User: The target is a DUF3077 domain-containing protein from the Pseudomonas aeruginosa group.

Target sequence: MNMLCISLCNPDLITDPQELREALERANQQIIQLGSQLDSLTRGTHGLTTELAVMCEAHLAGDAGLVAQKVFEFANHYRQHCRPGVKH

Starting minibinder: MKEIIEAAKADFEEDQEFVRSLKEELAEVLSEVELEDVDAEELLEYIVSLYEEAGEKGEEIFERLESA

Predicted structure:
């Protein structure tokens, strides 16, 4: 008698088409979610680099007003995320 | 799929190299503006930490996509 054959040829693990479909749908959702997270992360990082480049270009152009604007924006972002002290 | 992942990794590495290569210039520019509660060095370290955090999250995403 072939117990190994019965175990290897046990289609009960895939006899429910509904369960297989649900597993595929979950895998697809994970791939979509990971792609969305990567896209969001990439866009956020590019935006930060762009803002830094704008600030540096303003500095080279002698546009002190724009430099101050960008520095204040970065400082505000820092205060919101780190809260290094009591804000009054 | 591997080519898309490798391109994204290269983009993240380029961004981190950008910050590292300009760190001294950024410190100089940030120092031109007087802030009452945040100094330029502290703000620079925050900006650098944003890139480091993005790199770590990116590596996690890459590992999950490569193993899927």
């Amino acid at each position: 008698m072939n117990m190994l054959c019965i175990s290897l040829c046990n289609p009960d693990l895939i006899t429910d088409p509904q369960e297989l479909r649900e597993a595929l749908e979950r895998a697809n959702q994970q791939i979509i979610q990971l792609g969305s997270q990567l896209d969001s992360l990439t866009r956020g990082t590019h935006g930060l680099t762009t803002e830094l480049a704008v600030m540096c270009e303003a500095h080279l152009a002698g546009d002190a007003g724009l430099v101050a604007q960008k520095v204040f924006e970065f400082a505000n972002h820092y205060r919101q995320h780190c809260r290094p002290g009591v804000k009054h | 799929m591997k080519e898309i992942i490798e391109a994204a990794k290269a983009d993240f590495e380029e961004d981190q190299e950008f910050v590292r290569s300009l760190k001294e210039e950024l410190a100089e520019v940030l120092s031109e503006v007087e802030l009452e509660d945040v100094d330029a060095e502290e703000l620079l370290e925050y900006i650098v930490s944003l890139y480091e955090e993005a790199g770590e999250k990116g590596e996690e995403i890459f590992e999950r996509l490569e193993s899927a």

Model: Every structure and binding effect described here is predicted by computation, not measured.

User: What does L43D do? The binder's Leu43, in helix 2, rests against target Phe74 and Ala75.

Model: The mutant ranks far worse, and no reliable complex emerges. Burying a charge against this nonpolar patch is probably too costly.

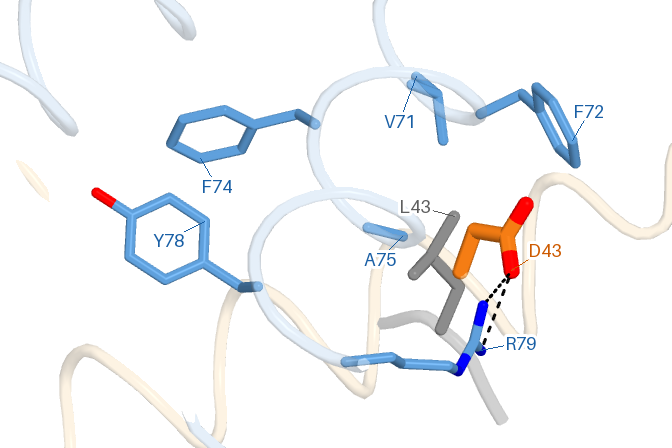
L43D near target Phe74 and Ala75, with the old side chain gray, the new one orange and target residues blue. The close-ups each come from a single predicted structure, whose polar contacts are dashed; a bond that most other predictions lack is treated as absent in the text.

User: What about E32K/G58D? Binder Glu32 hydrogen-bonds to target His59, and binder Gly58 grazes target Leu41.

Model: This is a poorer predicted binder. Lys32 touches His59 without the hydrogen bond, Asp58 meets Leu41, and binder Phe12 loses target Leu38 and Leu41. Either change could be responsible.

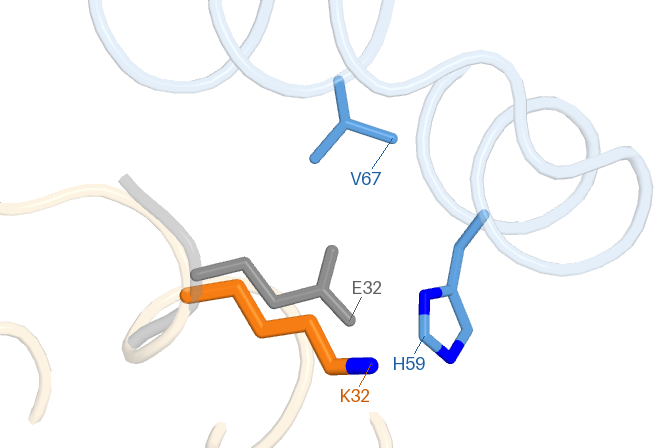
E32K beside target His59 and Val67.

User: And V29I? The binder's Val29, in helix 1, contacts target Met55 and His59.

Model: It ranks better and becomes the incumbent. Ile29 keeps both contacts and adds target Cys56, so its extra carbon seems to fill spare room.

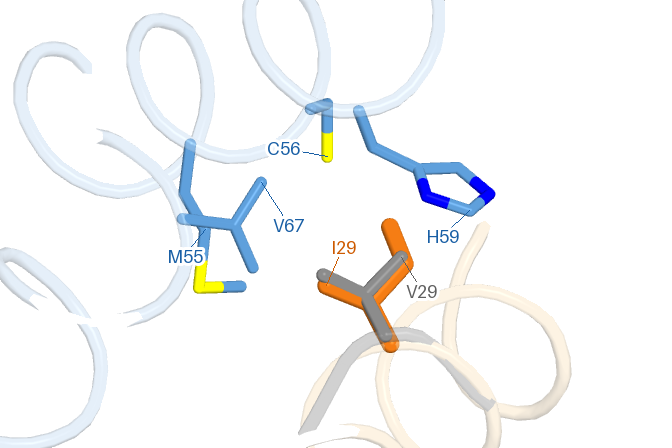
V29I with target Met55, Cys56 and His59.

User: How does L35V/L43T fare? Leu35, in the binder's loop, touches target Val71, Phe72 and Ala75; binder Leu43 touches target Phe74, Ala75 and Tyr78.

Model: Far worse than the incumbent. Val35 trades Ala75 for target Ala68, while Thr43 retains only Phe74. Thinner hydrophobic packing is plausible, though the changes cannot be separated.

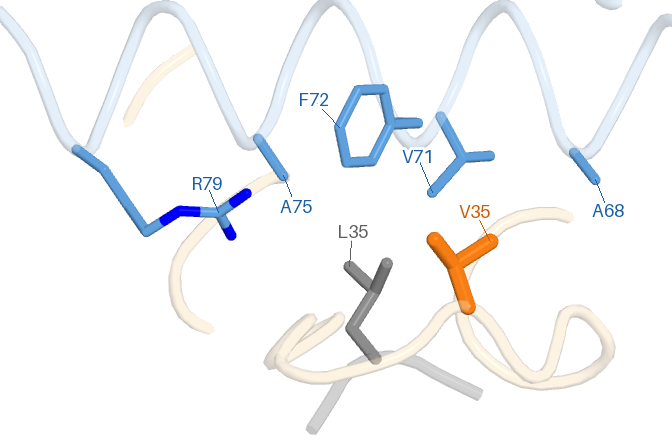
L35V near target Ala68, Val71 and Phe72.

User: What of D15E/L50Q? Binder Asp15 touches target Thr45 and hydrogen-bonds to target Thr49; binder Leu50 leans on target Leu48.

Model: The ranking is about the same, so the incumbent stays. Glu15 hydrogen-bonds to target Thr45 and His46 instead, and Gln50 still reaches Leu48, apparently an even exchange.

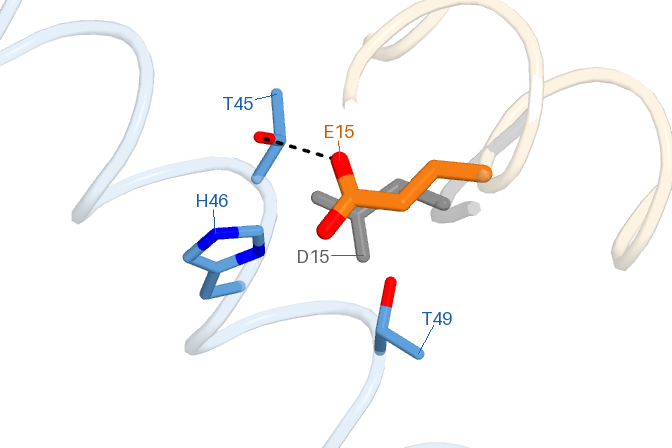
D15E with target Thr45, His46 and Thr49.

User: And F12N? The binder's Phe12, in helix 1, covers target Leu38, Leu41 and Thr42.

Model: That gives a far poorer predicted binder, with no dependable placement on the target. A small polar amide probably cannot replace the ring against those leucines.

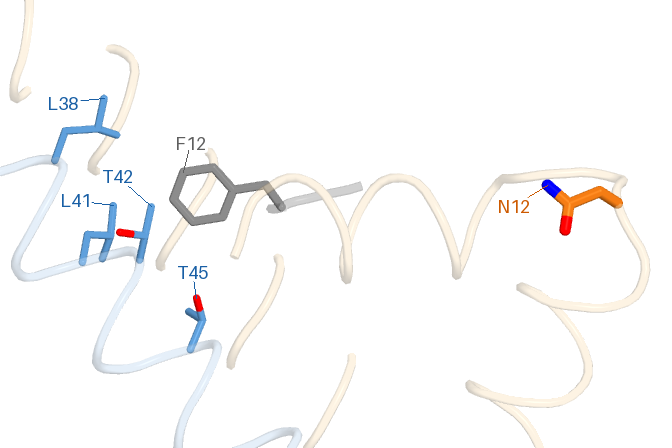
F12N laid onto the earlier design's pose, near target Leu38, Leu41 and Thr42.

User: What about D15E alone, again replacing the binder aspartate beside target Thr45 and Thr49?

Model: It ranks about level and is not kept. Glu15 hydrogen-bonds to Thr45 in place of Thr49, suggesting that either acid suits these hydroxyls.

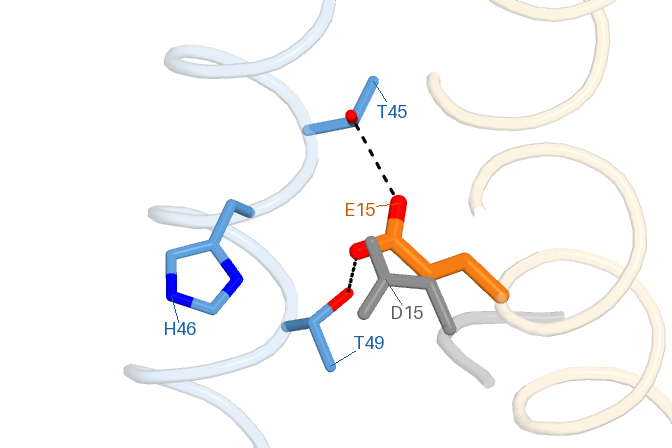
D15E alone, beside target Thr45 and Thr49.

User: How about L35K/A68E? Binder Leu35 contacts target Val71, Phe72 and Ala75, and the binder's terminal Ala68 contacts target Ile31.

Model: The mutant ranks worse. Neither new residue holds a stable contact, probably because charged groups prefer water to these nonpolar surfaces. Their shares of the loss are unknown.

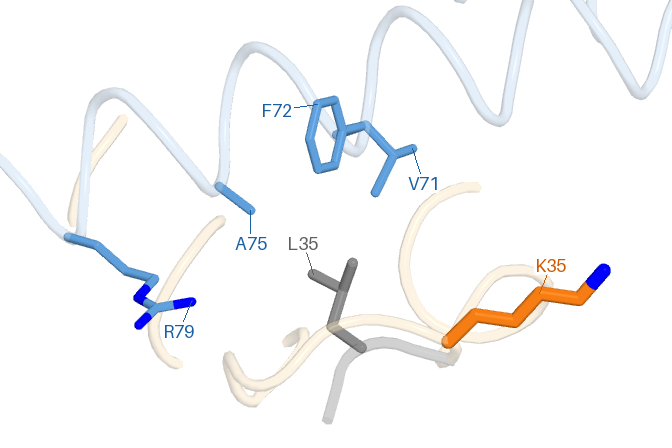
L35K near target Val71, Phe72 and Ala75.

User: And D15E/L26V/A68L? In the binder, Asp15 meets target Thr45 and Thr49, Leu26 skims target Leu52, Met55 and Cys56, and Ala68 touches target Ile31.

Model: This is a better predicted binder, and all three changes carry forward. Glu15 hydrogen-bonds to both threonines and the backbone of target His46, Val26 settles against Met55, and Leu68 spans target Gln30 and Ile31. Since D15E alone was neutral, the gain probably needs at least one of the others.

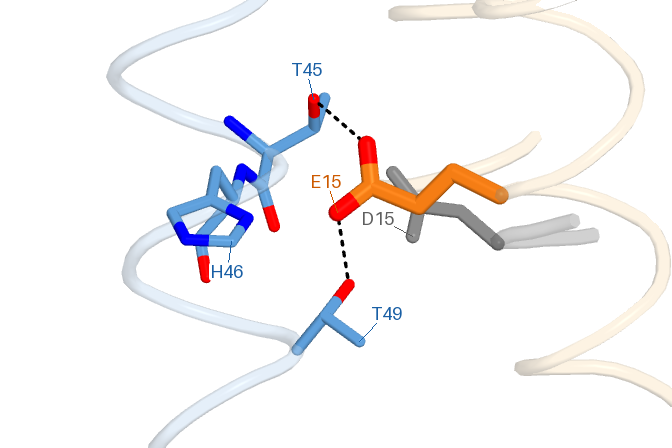
D15E among target Thr45, His46 and Thr49.

User: What does L35F do? Binder Leu35 now touches target Val71 and Phe72.

Model: It ranks worse, although Phe35 keeps both and adds target Ala75. The contacts don't explain the decline.

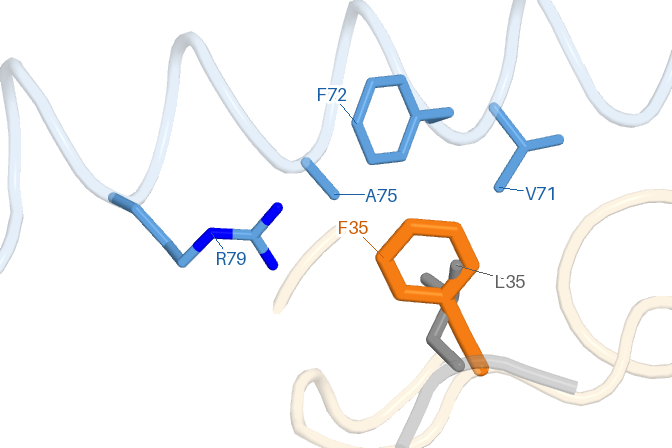
L35F with target Val71, Phe72 and Ala75.

User: And E25T? The binder's Glu25, in helix 1, lies against target Cys56.

Model: The ranking is essentially unchanged, and Glu25 stays. Thr25 also touches Cys56, so the charge seems dispensable, though binder Glu32 loses its hydrogen bond to target His59.

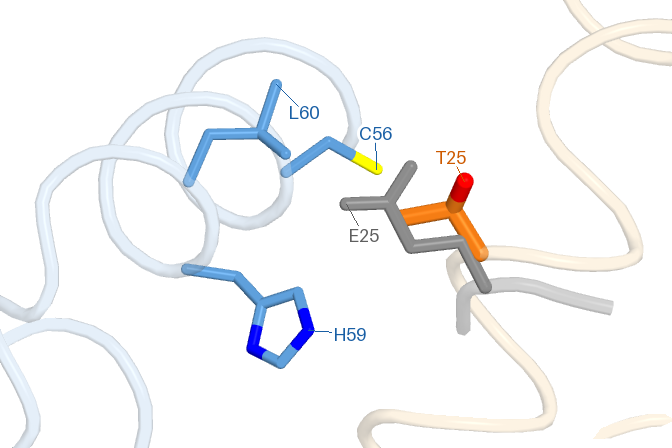
E25T near target Cys56 and His59.

User: What about Y46M? The binder's Tyr46, in helix 2, contacts target His77 and Tyr78 and hydrogen-bonds to the histidine.

Model: A poorer predicted binder results. Met46 touches target Tyr78 and Cys82 but loses His77, suggesting that tyrosine's ring and hydroxyl suit this site.

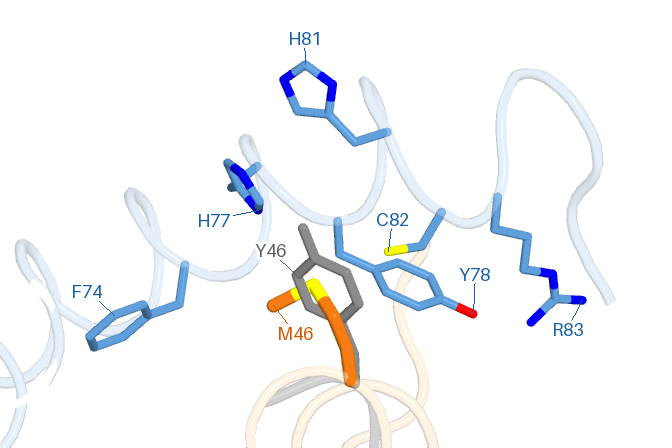
Y46M near target His77, Tyr78 and Cys82.

User: And E25N/Y46L, replacing binder Glu25 at target Cys56 and binder Tyr46 at target His77 and Tyr78?

Model: The pair ranks far worse. Asn25 hardly reaches Cys56, Leu46 keeps only Tyr78, and binder Asp37 loses its salt bridge to target Arg79. Losing His77 again fits the methionine result, but Asn25 may contribute.

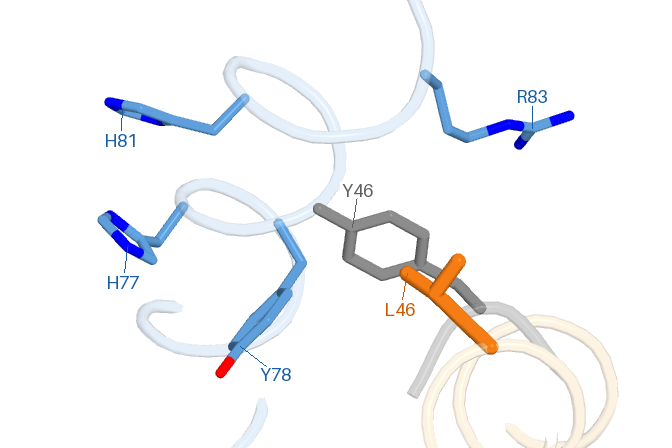
Y46L near target His77 and Tyr78.

User: How does E34P/Y51I fare? Glu34, in the binder's loop, grazes target Phe72. Binder Tyr51 contacts target Leu48 and Leu52 and hydrogen-bonds to target Thr49's side chain and backbone.

Model: It ranks better, making it the new incumbent. Pro34 has no lasting target contact, and Ile51 only brushes the leucines, but binder Phe18 and Leu22 gain target Ala53 and Leu52, respectively. Removing the bulky ring may let helix 1 settle, or proline may stiffen the loop; neither change is tested alone.

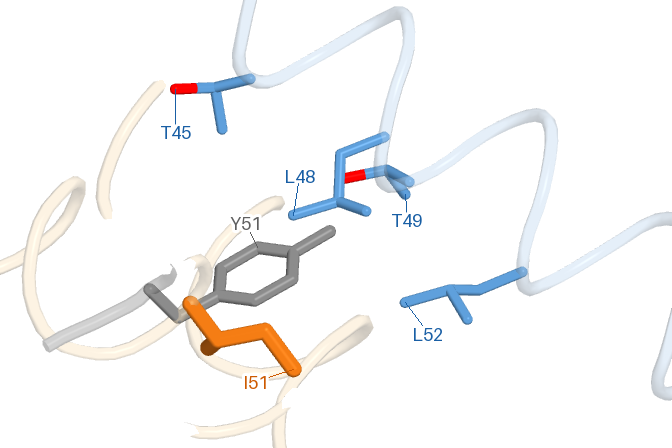
Y51I near target Leu48, Thr49 and Leu52.

User: What of L35V/L50Q? Binder Leu35 touches target Val71, and binder Leu50 touches target Leu48.

Model: This mutant is a poorer predicted binder. Val35 shifts to target Ala75, Gln50 scarcely meets Leu48, and binder Asp37's salt bridge to target Arg79 disappears. The earlier tolerance of Gln50 points toward Val35, though the background differs.

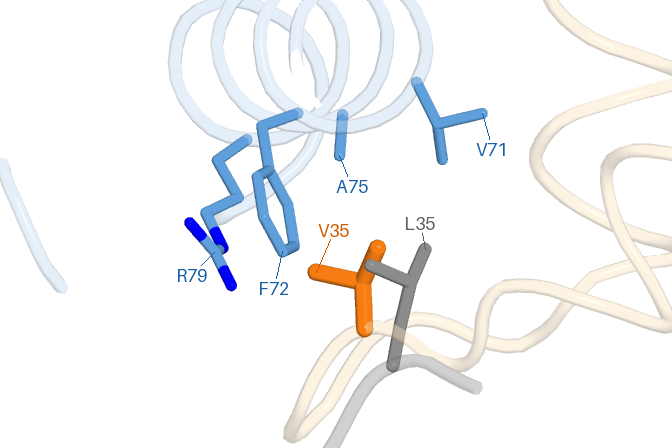
L35V near target Val71, Ala75 and Arg79.

User: And E25V/R64W? Binder Glu25 now touches target Cys56 and hydrogen-bonds to target His59; binder Arg64 lies along target Leu34.

Model: Together they rank worse. Val25 keeps Cys56 and Trp64 keeps Leu34, but binder positions 25 and 32 both lose their hydrogen bonds to His59. That may matter, although the Glu32 bond also vanished harmlessly with E25T, and tryptophan could be the cause.

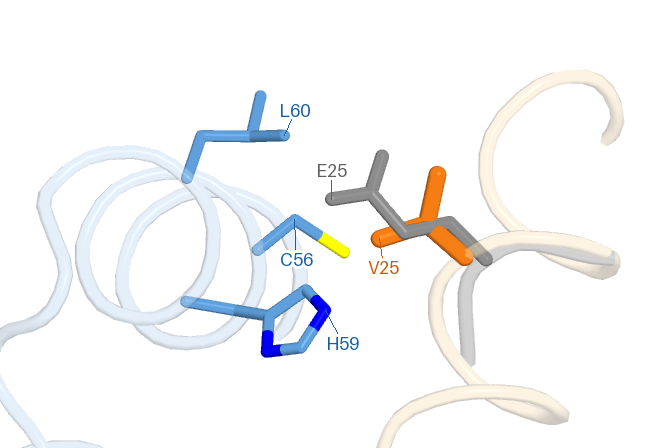
E25V near target Cys56 and His59.

User: What does E15P do? Binder Glu15 contacts target Thr45, His46 and Thr49, hydrogen-bonding to the latter two.

Model: It makes a far poorer predicted binder. Pro15 touches Thr45 and His46 without hydrogen bonds. Lacking a backbone NH, it probably also distorts helix 1, where binder Leu22 loses target Leu52 and Ala53.

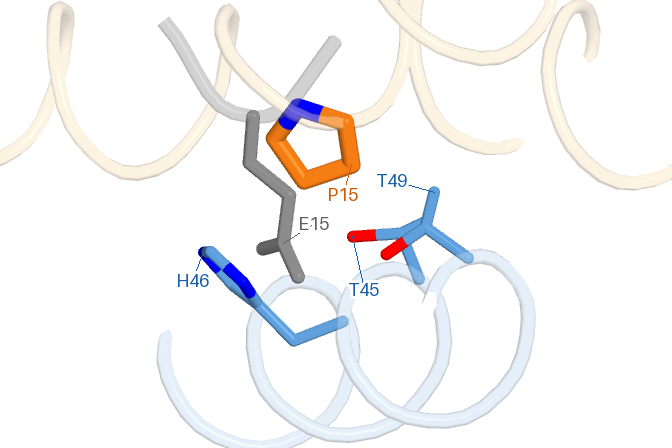
E15P with target Thr45, His46 and Thr49.

User: And V26K? The binder's Val26 sits against target Met55.

Model: The mutant ranks far worse, with no trustworthy bound arrangement. A long, charged side chain probably fits badly in a hydrophobic spot that accepts leucine or valine.

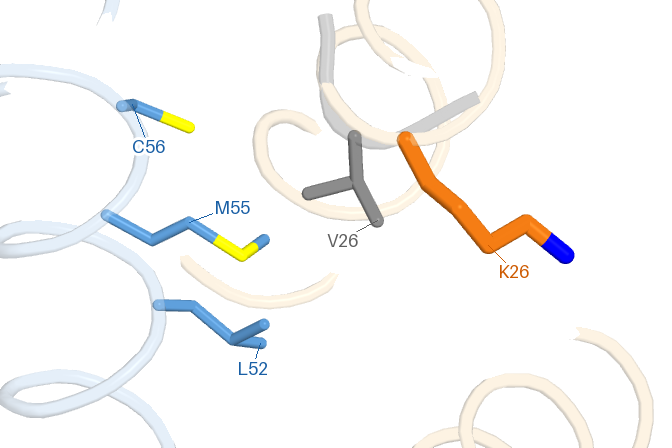
V26K laid onto the earlier design's pose, near target Leu52, Met55 and Cys56.

User: Which design is best overall, and what does this target want?

Model: The best carries D15E/L26V/V29I/E34P/Y51I/A68L and ranks far better than the start, with a confidently predicted interface.

Final sequence: MKEIIEAAKADFEEEQEFVRSLKEEVAEILSEVPLEDVDAEELLEYIVSLIEEAGEKGEEIFERLESL

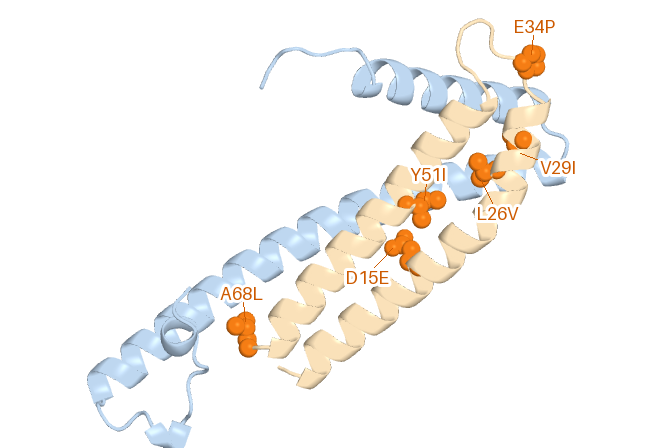
The final complex, with the target pale blue, the binder pale orange and side chains that differ from the start as orange spheres.

The predictions favor hydrophobic side chains along the target's helices: binder Phe12 at target Leu41, binder Val26 and Ile29 around target Met55, and binder Leu43 at target Phe74, Ala75 and Tyr78. In the loop, binder Leu35 at target Val71 is preferred to phenylalanine, and perhaps to valine.

They also favor a few polar partners: an acid at binder position 15 for target Thr45, His46 and Thr49, and binder Tyr46 for target His77. Binder Glu32 at target His59 and binder Asp37 at target Arg79 are reasonable to retain, though neither is tested alone. Binder Pro34, Ile51 and Leu68 are supported only in combinations.

The predictions disfavor small polar residues at binder positions 12 and 43, lysine at 26, proline at 15 and aliphatic replacements for Tyr46.